# Side-chain swaps in a minibinder against an archaeal phosphatase

The target was a phosphotyrosine protein phosphatase I domain-containing protein from a Candidatus Woesearchaeota archaeon.

Target sequence: MQYIEFVCTANQGRSQPAALMGQRHLQELELEDSYNTRSSGSHVDDIVAGNLSDGWKRSIVKQAYDRGDVYTQSDEAAVLQALGNGHGIDFLFERACSQFEDEEHQIRNRMLVANGYALSHLRNRPEQMVPDETVVAVFCMTPRNFERVKDIYIPTTGPVVRNVPVIAVLGHYALDDPTTDIPDAFGSGHEIYEAAFNLLMDYVPKAIDRLRKEGRLQ

Starting binder, the initial reference: MTEEEKKEKIRKLRRQIRWYKETIKAFRRDFENGLITDKEFEKLTKKFMEKFKKNVKELRELIKELE

Co-folded model of the target and the binder:
């Protein structure tokens, strides 16, 4: 059994739906006896460890503050202090992430059901992407995911995996166009997530078809 | 259609029938776990049940042609 792997940052909002879409397409192509899909995240271990940059934490807290619906009026002084000097930022960051994650999961689940996917096929626990010789292709949601996956498969120090998969940004590979990305809708509301979901519905089958056309699937 | 082509089509139909059946079971789990509503379960299962029945009919017709 060989795998086509889909990778986003946290392995929740984009890569799990992409894997379900890819599995359905493999079944339609009658390739499911030889190939399966799976998903992972490029930064799951960093997220679990709390090993995140101060710049990213400030970006999320600022995004939440600018929305006006995450923090209350009584939080404002603490938020402005955290944005200015970092004091108390971890607590505010965690609250913003919790709300953004819940919003994204609700929209994701609604879109999956509307498109005929079962929610029982979702995993509760995100998984960190690791190198695997059974993987024939890794499709990344963004260039940042792509660079991390490349570093994992082709480290500057240490052994190189003997059979390096196709590693690509999903939209670039699907359209043969280096400018098209899947937007990261985290904290951005349901309209941007729905657009990202619909792009996955379009790009995942096209990427698999291209793998087949190029002789990467048997 | 050759006999070998008919046998391959039968294998494809059996595989698709199994897949629709397993998909309907997954929707039932979603409903039983409170993850989807009664209306969503009925709509999803109706859609996949129609595909299942169509494939079963086609499978039976092909088996008769090989007998």
């Amino acid at each position: 059994m060989q795998y086509i792997e889909f990778v986003c940052t946290a392995n929740q909002g984009r890569s799990q739906p992409a894997a379900l879409m890819g599995q359905r397409h493999l079944q339609e192509l009658e390739l499911e006896d030889s190939y399966n899909t799976r998903s992972s995240g490029s930064h799951v271990d960093d997220i679990v460890a709390g090993n995140l940059s101060d710049g990213w934490k400030r970006s999320i807290v600022k995004q939440a503050y600018d929305r006006g619906d995450v923090y209350t009026q009584s939080d404002e002084a603490a938020v402005l202090q955290a944005l200015g000097n970092g004091h108390g930022i971890d607590f505010l960051f965690e609250r913003a992430c919790s709300q953004f994650e819940d919003e994204e999961h609700q929209i994701r689940n609604r879109m999956l059901v509307a498109n005929g996917y079962a929610l029982s096929h979702l995993r509760n626990r995100p998984e960190q992407m690791v190198p695997d010789e059974t993987v024939v292709a890794v499709f990344c949601m963004t260039p940042r995911n792509f660079e991390r996956v490349k570093d994992i498969y082709i480290p500057t120090t240490g052994p190189v995996v003997r059979n390096v998969p196709v590693i690509a940004v999903l939209g670039h590979y699907a359209l043969d166009d280096p400018t098209t990305d899947i937007p990261d809708a985290f904290g951005s509301g349901h309209e941007i997530y729905e657009a990202a979901f619909n792009l996955l519905m379009d790009y995942v089958p096209k990427a698999i078809d291209r793998l087949r056309k190029e002789g990467r699937l048997q | 259609m050759t006999e070998e082509e008919k046998k391959e089509k039968i294998r494809k139909l059996r595989r698709q029938i199994r897949w629709y059946k397993e998909t309907i079971k997954a929707f039932r789990r979603d409903f039983e776990n409170g993850l989807i509503t009664d209306k969503e379960f009925e709509k999803l299962t109706k859609k996949f049940m129609e595909k299942f029945k169509k494939n079963v009919k086609e499978l039976r017709e092909l088996i008769k042609e090989l007998e």

However plausible they seem, all structures and binding effects here were computed, not measured.

## Helix 1 and its partners on the target

The first variant swapped F to A at position 27, R to Y at position 29 and I to V at position 36. The binder's F27 had rested on target G116, Y117 and A118, R29 had grazed target S120, and I36 had met target V113. Basically, these swaps pushed predicted binding sharply downward. No reliable pose emerged. Removing the F27 ring may have left a gap, though any of the swaps could have contributed.

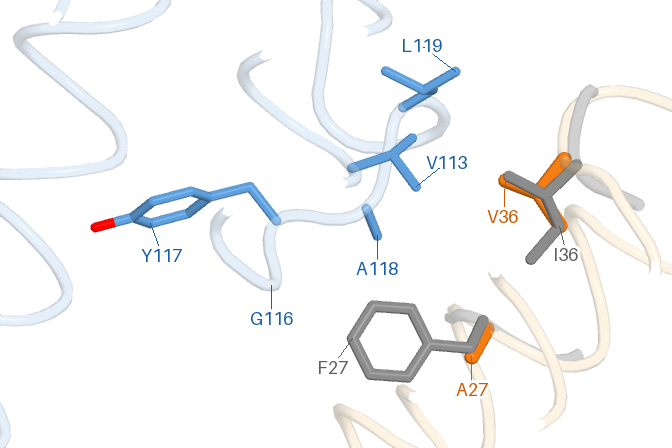
F to A at position 27 and I to V at position 36, overlaid on the reference pose by target V113 and G116 to L119, with old side chains gray, new ones orange and target residues blue. Here and below, any dashes link polar atoms that lie close in one sampled model; the text goes by what most predictions agree on, which may be fewer bonds.

Next came A to M at position 26, R to K at position 29 and E to L at position 40. These binder residues had touched target H121, S120 (lightly) and V113, respectively. Under these swaps, predicted binding was better, and the variant became the reference. M26 lay against target A118, K29 met S120, and L40 made no lasting contact. The binder also shifted: its T23 gained a hydrogen bond to the target's G116 backbone, and its W19 gave up one to Q27 while settling onto G116 and Y117. A closer fit along this target loop may explain the gain, but no single swap could be credited.

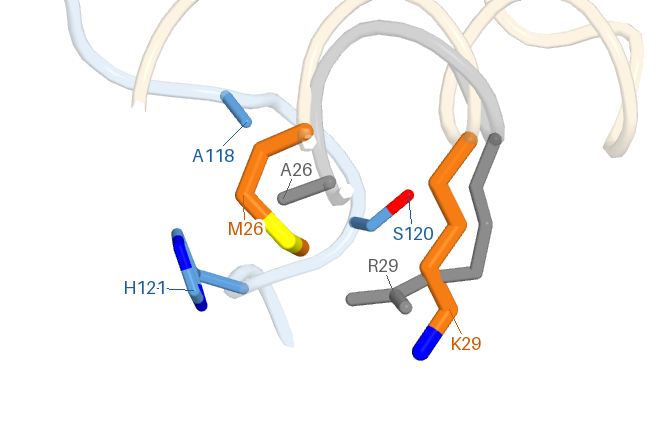
A to M at position 26 and R to K at position 29, with target A118, S120 and H121.

Another variant combined R to E at position 15, F to L at position 27 and K to Y at position 47. The binder's R15 had formed a salt bridge with target E30, F27 had covered target V113, G116 and A118, and helix 2's K47 had hydrogen-bonded to the target's A114 backbone. The swaps left a much weaker predicted binder, with no dependable pose. Glutamate facing an acidic patch was one suspect, and the lost aromatic ring another.

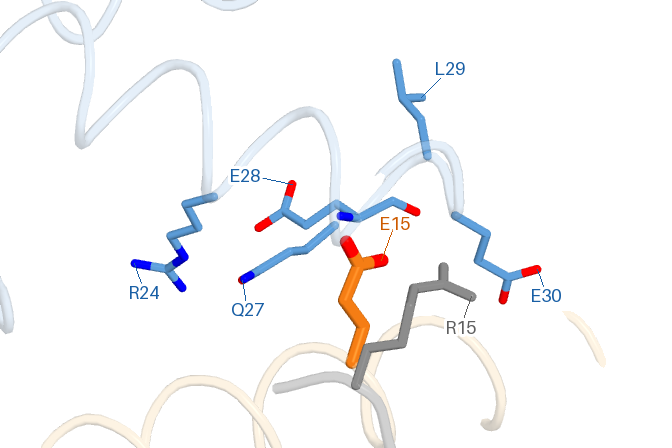
R to E at position 15, overlaid on the reference pose near target R24 and Q27 to E30.

A single swap followed, T to M at position 23, where the binder's threonine had nestled against target G116 and bonded to its backbone. Basically, this drove predicted binding far downward. The model could not place the binder with confidence. Methionine is longer and has no hydroxyl, so it probably both crowded the site and forfeited the hydrogen bond.

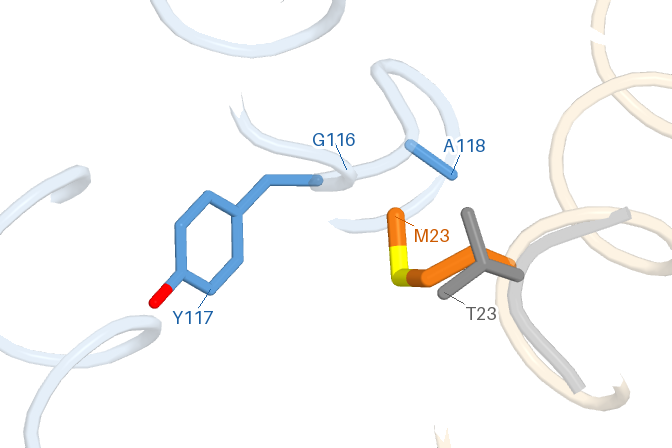
T to M at position 23, overlaid on the reference pose beside target G116, Y117 and A118.

The next swaps were W to F at position 19, F to H at position 27 and D to E at position 30. The binder's W19 had touched target R24, G116 and Y117, and F27 had covered target V113, G116 and A118. Its D30 had hydrogen-bonded to the target's L119 and S120 backbone and the S120 side chain. Under this combination, predicted binding was far worse, and no trustworthy pose appeared. Even similar side chains can misfit: glutamate's extra carbon, for example, may have carried its carboxylate past the backbone partners.

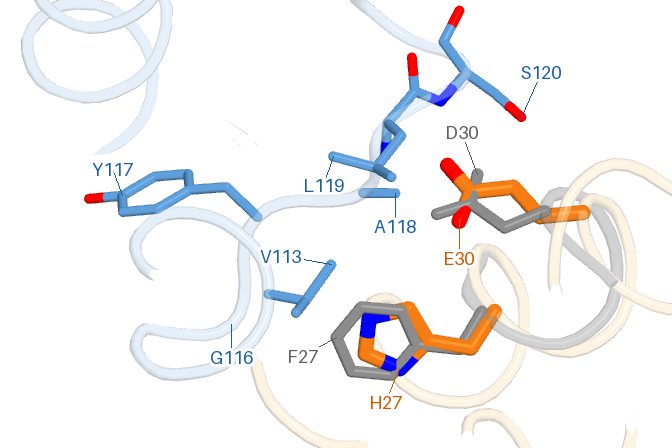
D to E at position 30 and F to H at position 27, overlaid on the reference pose by target V113 and G116 to S120.

## The margins and the middle of the interface

One variant swapped only F to L at position 31, a binder site with no lasting target contact. This left a stronger predicted binder, which became the reference. L31 stayed clear of the target too, so the contacts did not explain the gain.

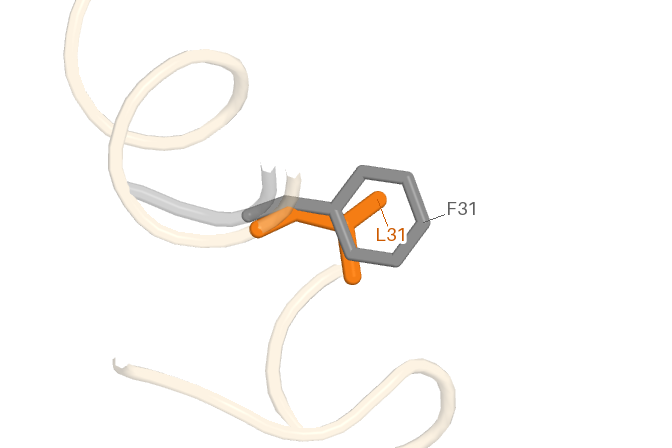
F to L at position 31, with no target residue near enough to draw.

Then came K to R at position 12, T to M at position 23 and M to A at position 26. The binder's K12 had lacked a stable partner, T23 had bonded to target G116, and M26 had leaned on target A118 and H121. Basically, the trio pushed predicted binding downward. In a shifted pose, R12 formed a salt bridge with target E30, but M23 only skimmed the target, A26 kept just H121, and W19 left G116 and Y117. The new charge pair apparently could not offset a looser hold on the loop.

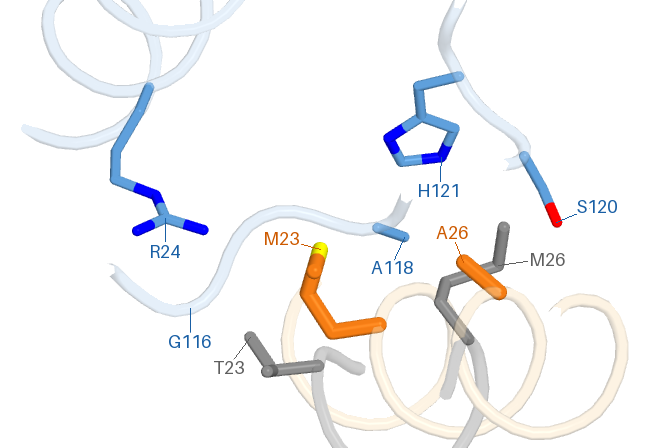
M to A at position 26 and T to M at position 23, with target R24, G116, A118, S120 and H121.

The following variant paired K to R at position 12 with E to R at position 32, where neither binder residue had held a target contact. Under these swaps, predicted binding was essentially unaffected, and the reference stayed. Neither arginine found a lasting partner, which probably explained the indifference.

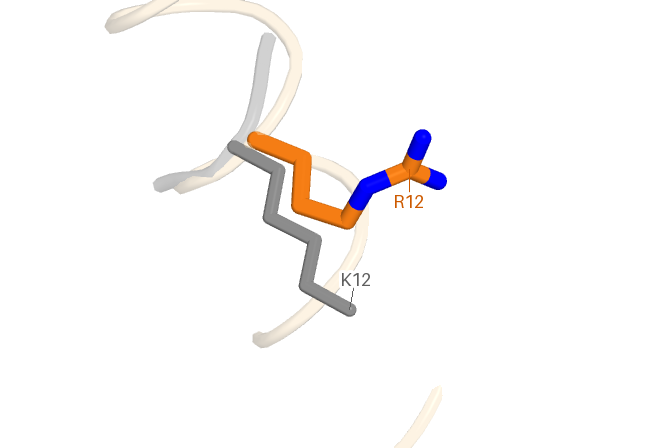
K to R at position 12, with no target residue within drawing range.

## The acidic patch and the backbone contacts

The next variant carried R to D at position 15, L to P at position 35 and K to E at position 47. The binder's R15 had paired with target E30, L35 had touched target L119 and S120, and K47 had bonded to the target's A114 backbone. The swaps left a far weaker predicted binder. D15 sat near the like-charged target D33, P35 kept only L119, and E47 lost contact. The binder moved, gaining salt bridges to D33 while W19 and T23 lost their links to G116. Reversing two charges may have dislodged it, though proline could also have distorted its loop.

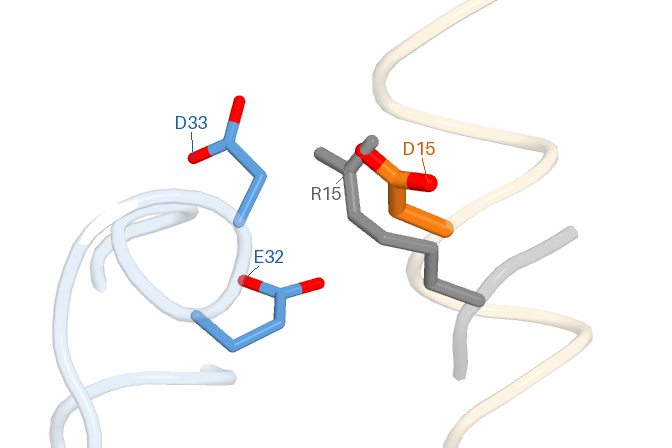
R to D at position 15 near target E32 and D33, with the old binder overlaid on the new pose.

Another set was W to Y at position 19, D to L at position 30 and K to L at position 47. The binder's W19 had lain on target R24, G116 and Y117, while D30 had bonded to target L119 and S120, and K47 to target A114. Basically, the set sent predicted binding steeply downward, with no credible pose. Leucine side chains cannot form hydrogen bonds and tyrosine covers less surface than tryptophan, so each swap could have cost something.

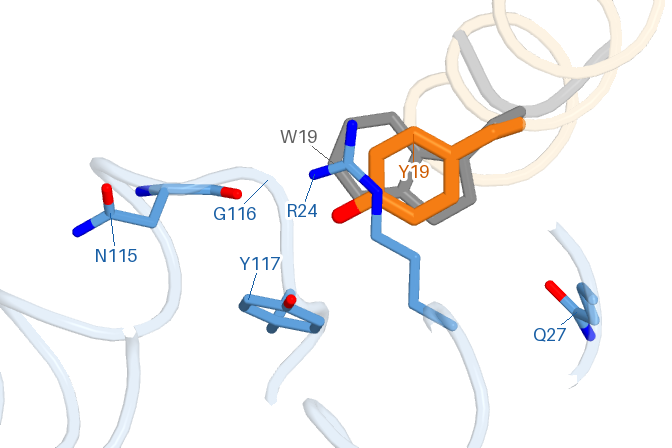
W to Y at position 19, overlaid on the reference pose by target R24, Q27 and N115 to Y117.

T to M at position 23 then returned alone, again replacing the threonine bonded to target G116. Under this swap, predicted binding was far worse. The pose was again unreliable, so leucine at binder position 31 had evidently not made methionine tolerable.

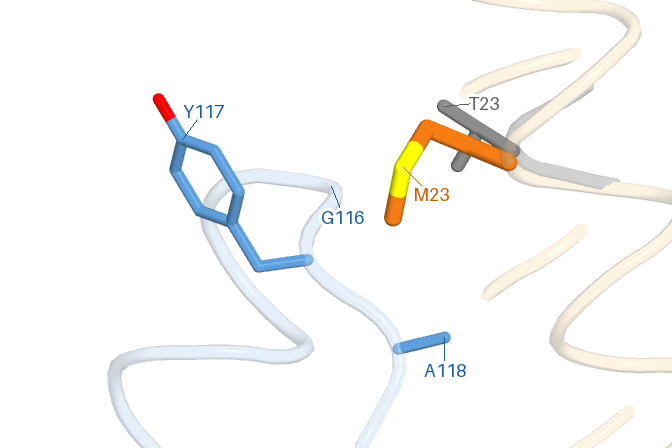
T to M at position 23, superimposed on the reference pose near target G116, Y117 and A118.

The same swap was next joined by E to Q at position 67, the binder's C-terminal residue, which had made no lasting target contact. The pair left a much weaker predicted binder with no convincing pose. Methionine's effect on its own was enough to account for this.

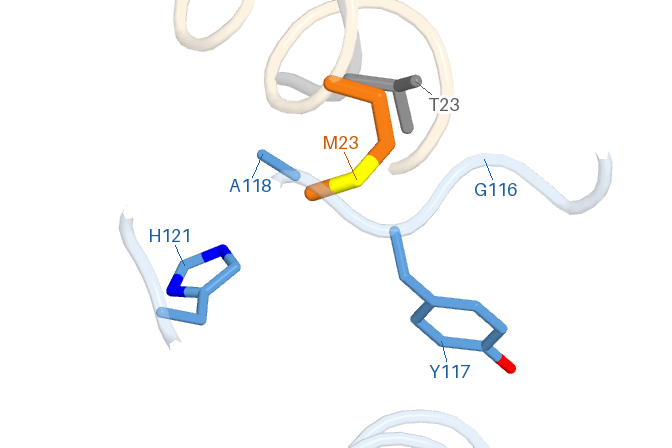
T to M at position 23, overlaid on the reference pose with target G116 to A118 and H121.

## The target surface from G116 to H121

The next variant swapped R to K at position 18 and M to W at position 26. The binder's R18 had lacked a steady partner, while M26 had touched target A118 and H121. Basically, the pair pushed predicted binding upward, and this became the reference. K18 remained unengaged, but W26 spread over target A118, S120 and H121. Its broad, flat ring was the likelier cause, although neither swap was tested alone.

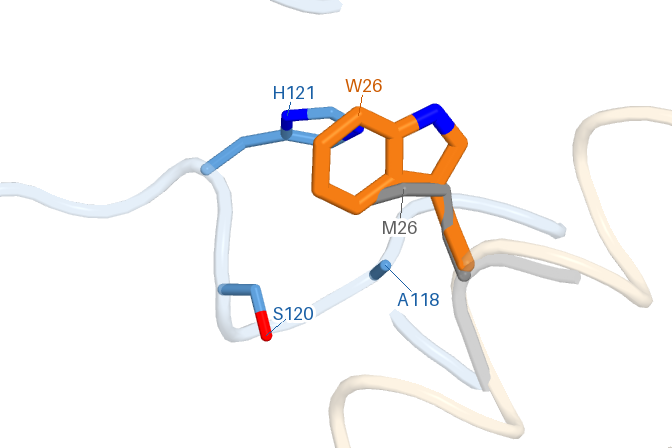
M to W at position 26, with target A118, S120 and H121.

Then came K to R at position 12, T to M at position 23 and K to R at position 43. Of the old binder residues, only T23 had steadily engaged the target, at G116. Under these swaps, predicted binding was far worse. No dependable pose emerged, and methionine was again the probable cause.

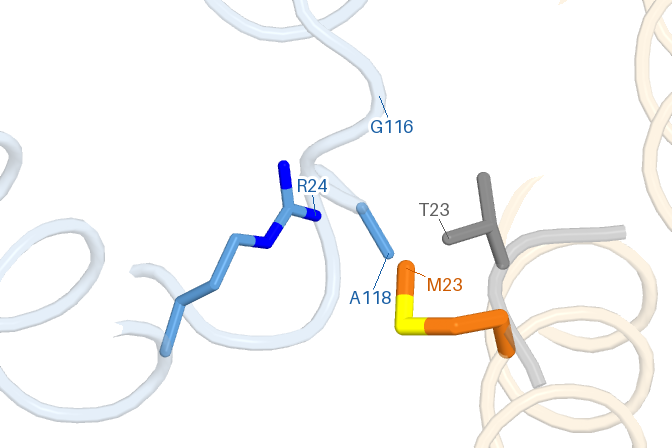
T to M at position 23, with target R24, G116 and A118.

Another variant combined K to R at position 12 with W to A at position 26. The binder's K12 had been unpaired, whereas W26 had covered target A118, S120 and H121. The swaps left a far weaker predicted binder, and the reference stayed. A26 only brushed those residues, R12 grazed target E30, and binder R15 and N33 lost hydrogen bonds to target Q27 and S120, respectively. Since R12 had appeared in a neutral variant, the missing ring was the likelier explanation.

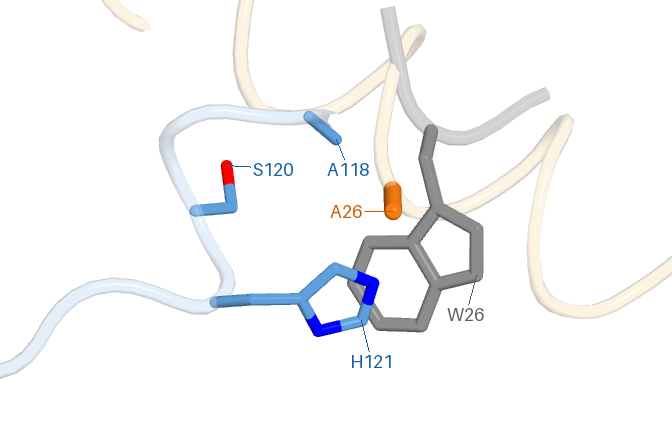
W to A at position 26, with target A118, S120 and H121.

## The interface as a whole

The best design carried K18, W26, K29, L31 and L40, and was predicted to bind far better than the start.

Final sequence: MTEEEKKEKIRKLRRQIKWYKETIKWFRKDLENGLITDKLFEKLTKKFMEKFKKNVKELRELIKELE

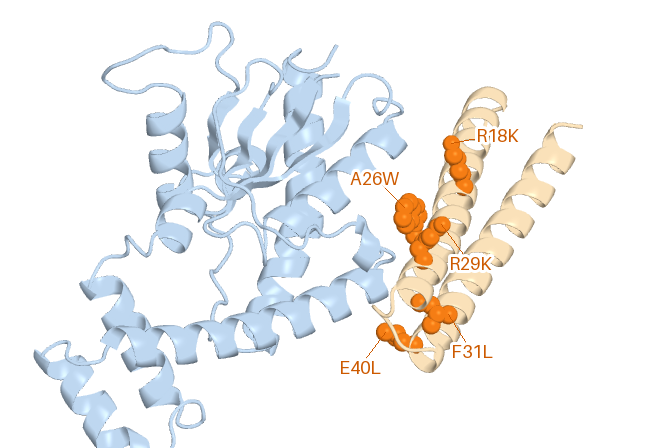
The final complex, with the target pale blue, the binder pale orange and side chains that differ from the start as orange spheres.

The predictions favored a close fit along target V113 to H121. The best-supported needs were a small hydrogen-bonding residue at binder position 23, threonine, against target G116, and a large side chain at position 26, with tryptophan the best tried. Leucine was preferred to phenylalanine at position 31, for reasons the contacts did not reveal.

Other binder positions were changed only in groups, so their roles were less certain. The models favored keeping aromatic W19 and F27 over the target loop, short, acidic D30 and nonpolar L35 at target L119 and S120, K47 at the target's A114 backbone, and positive R15 by target E30 and E32. They argued against methionine at position 23, a return to alanine at 26, negative charge at 15, and trading the fit on the loop for salt bridges at the edge.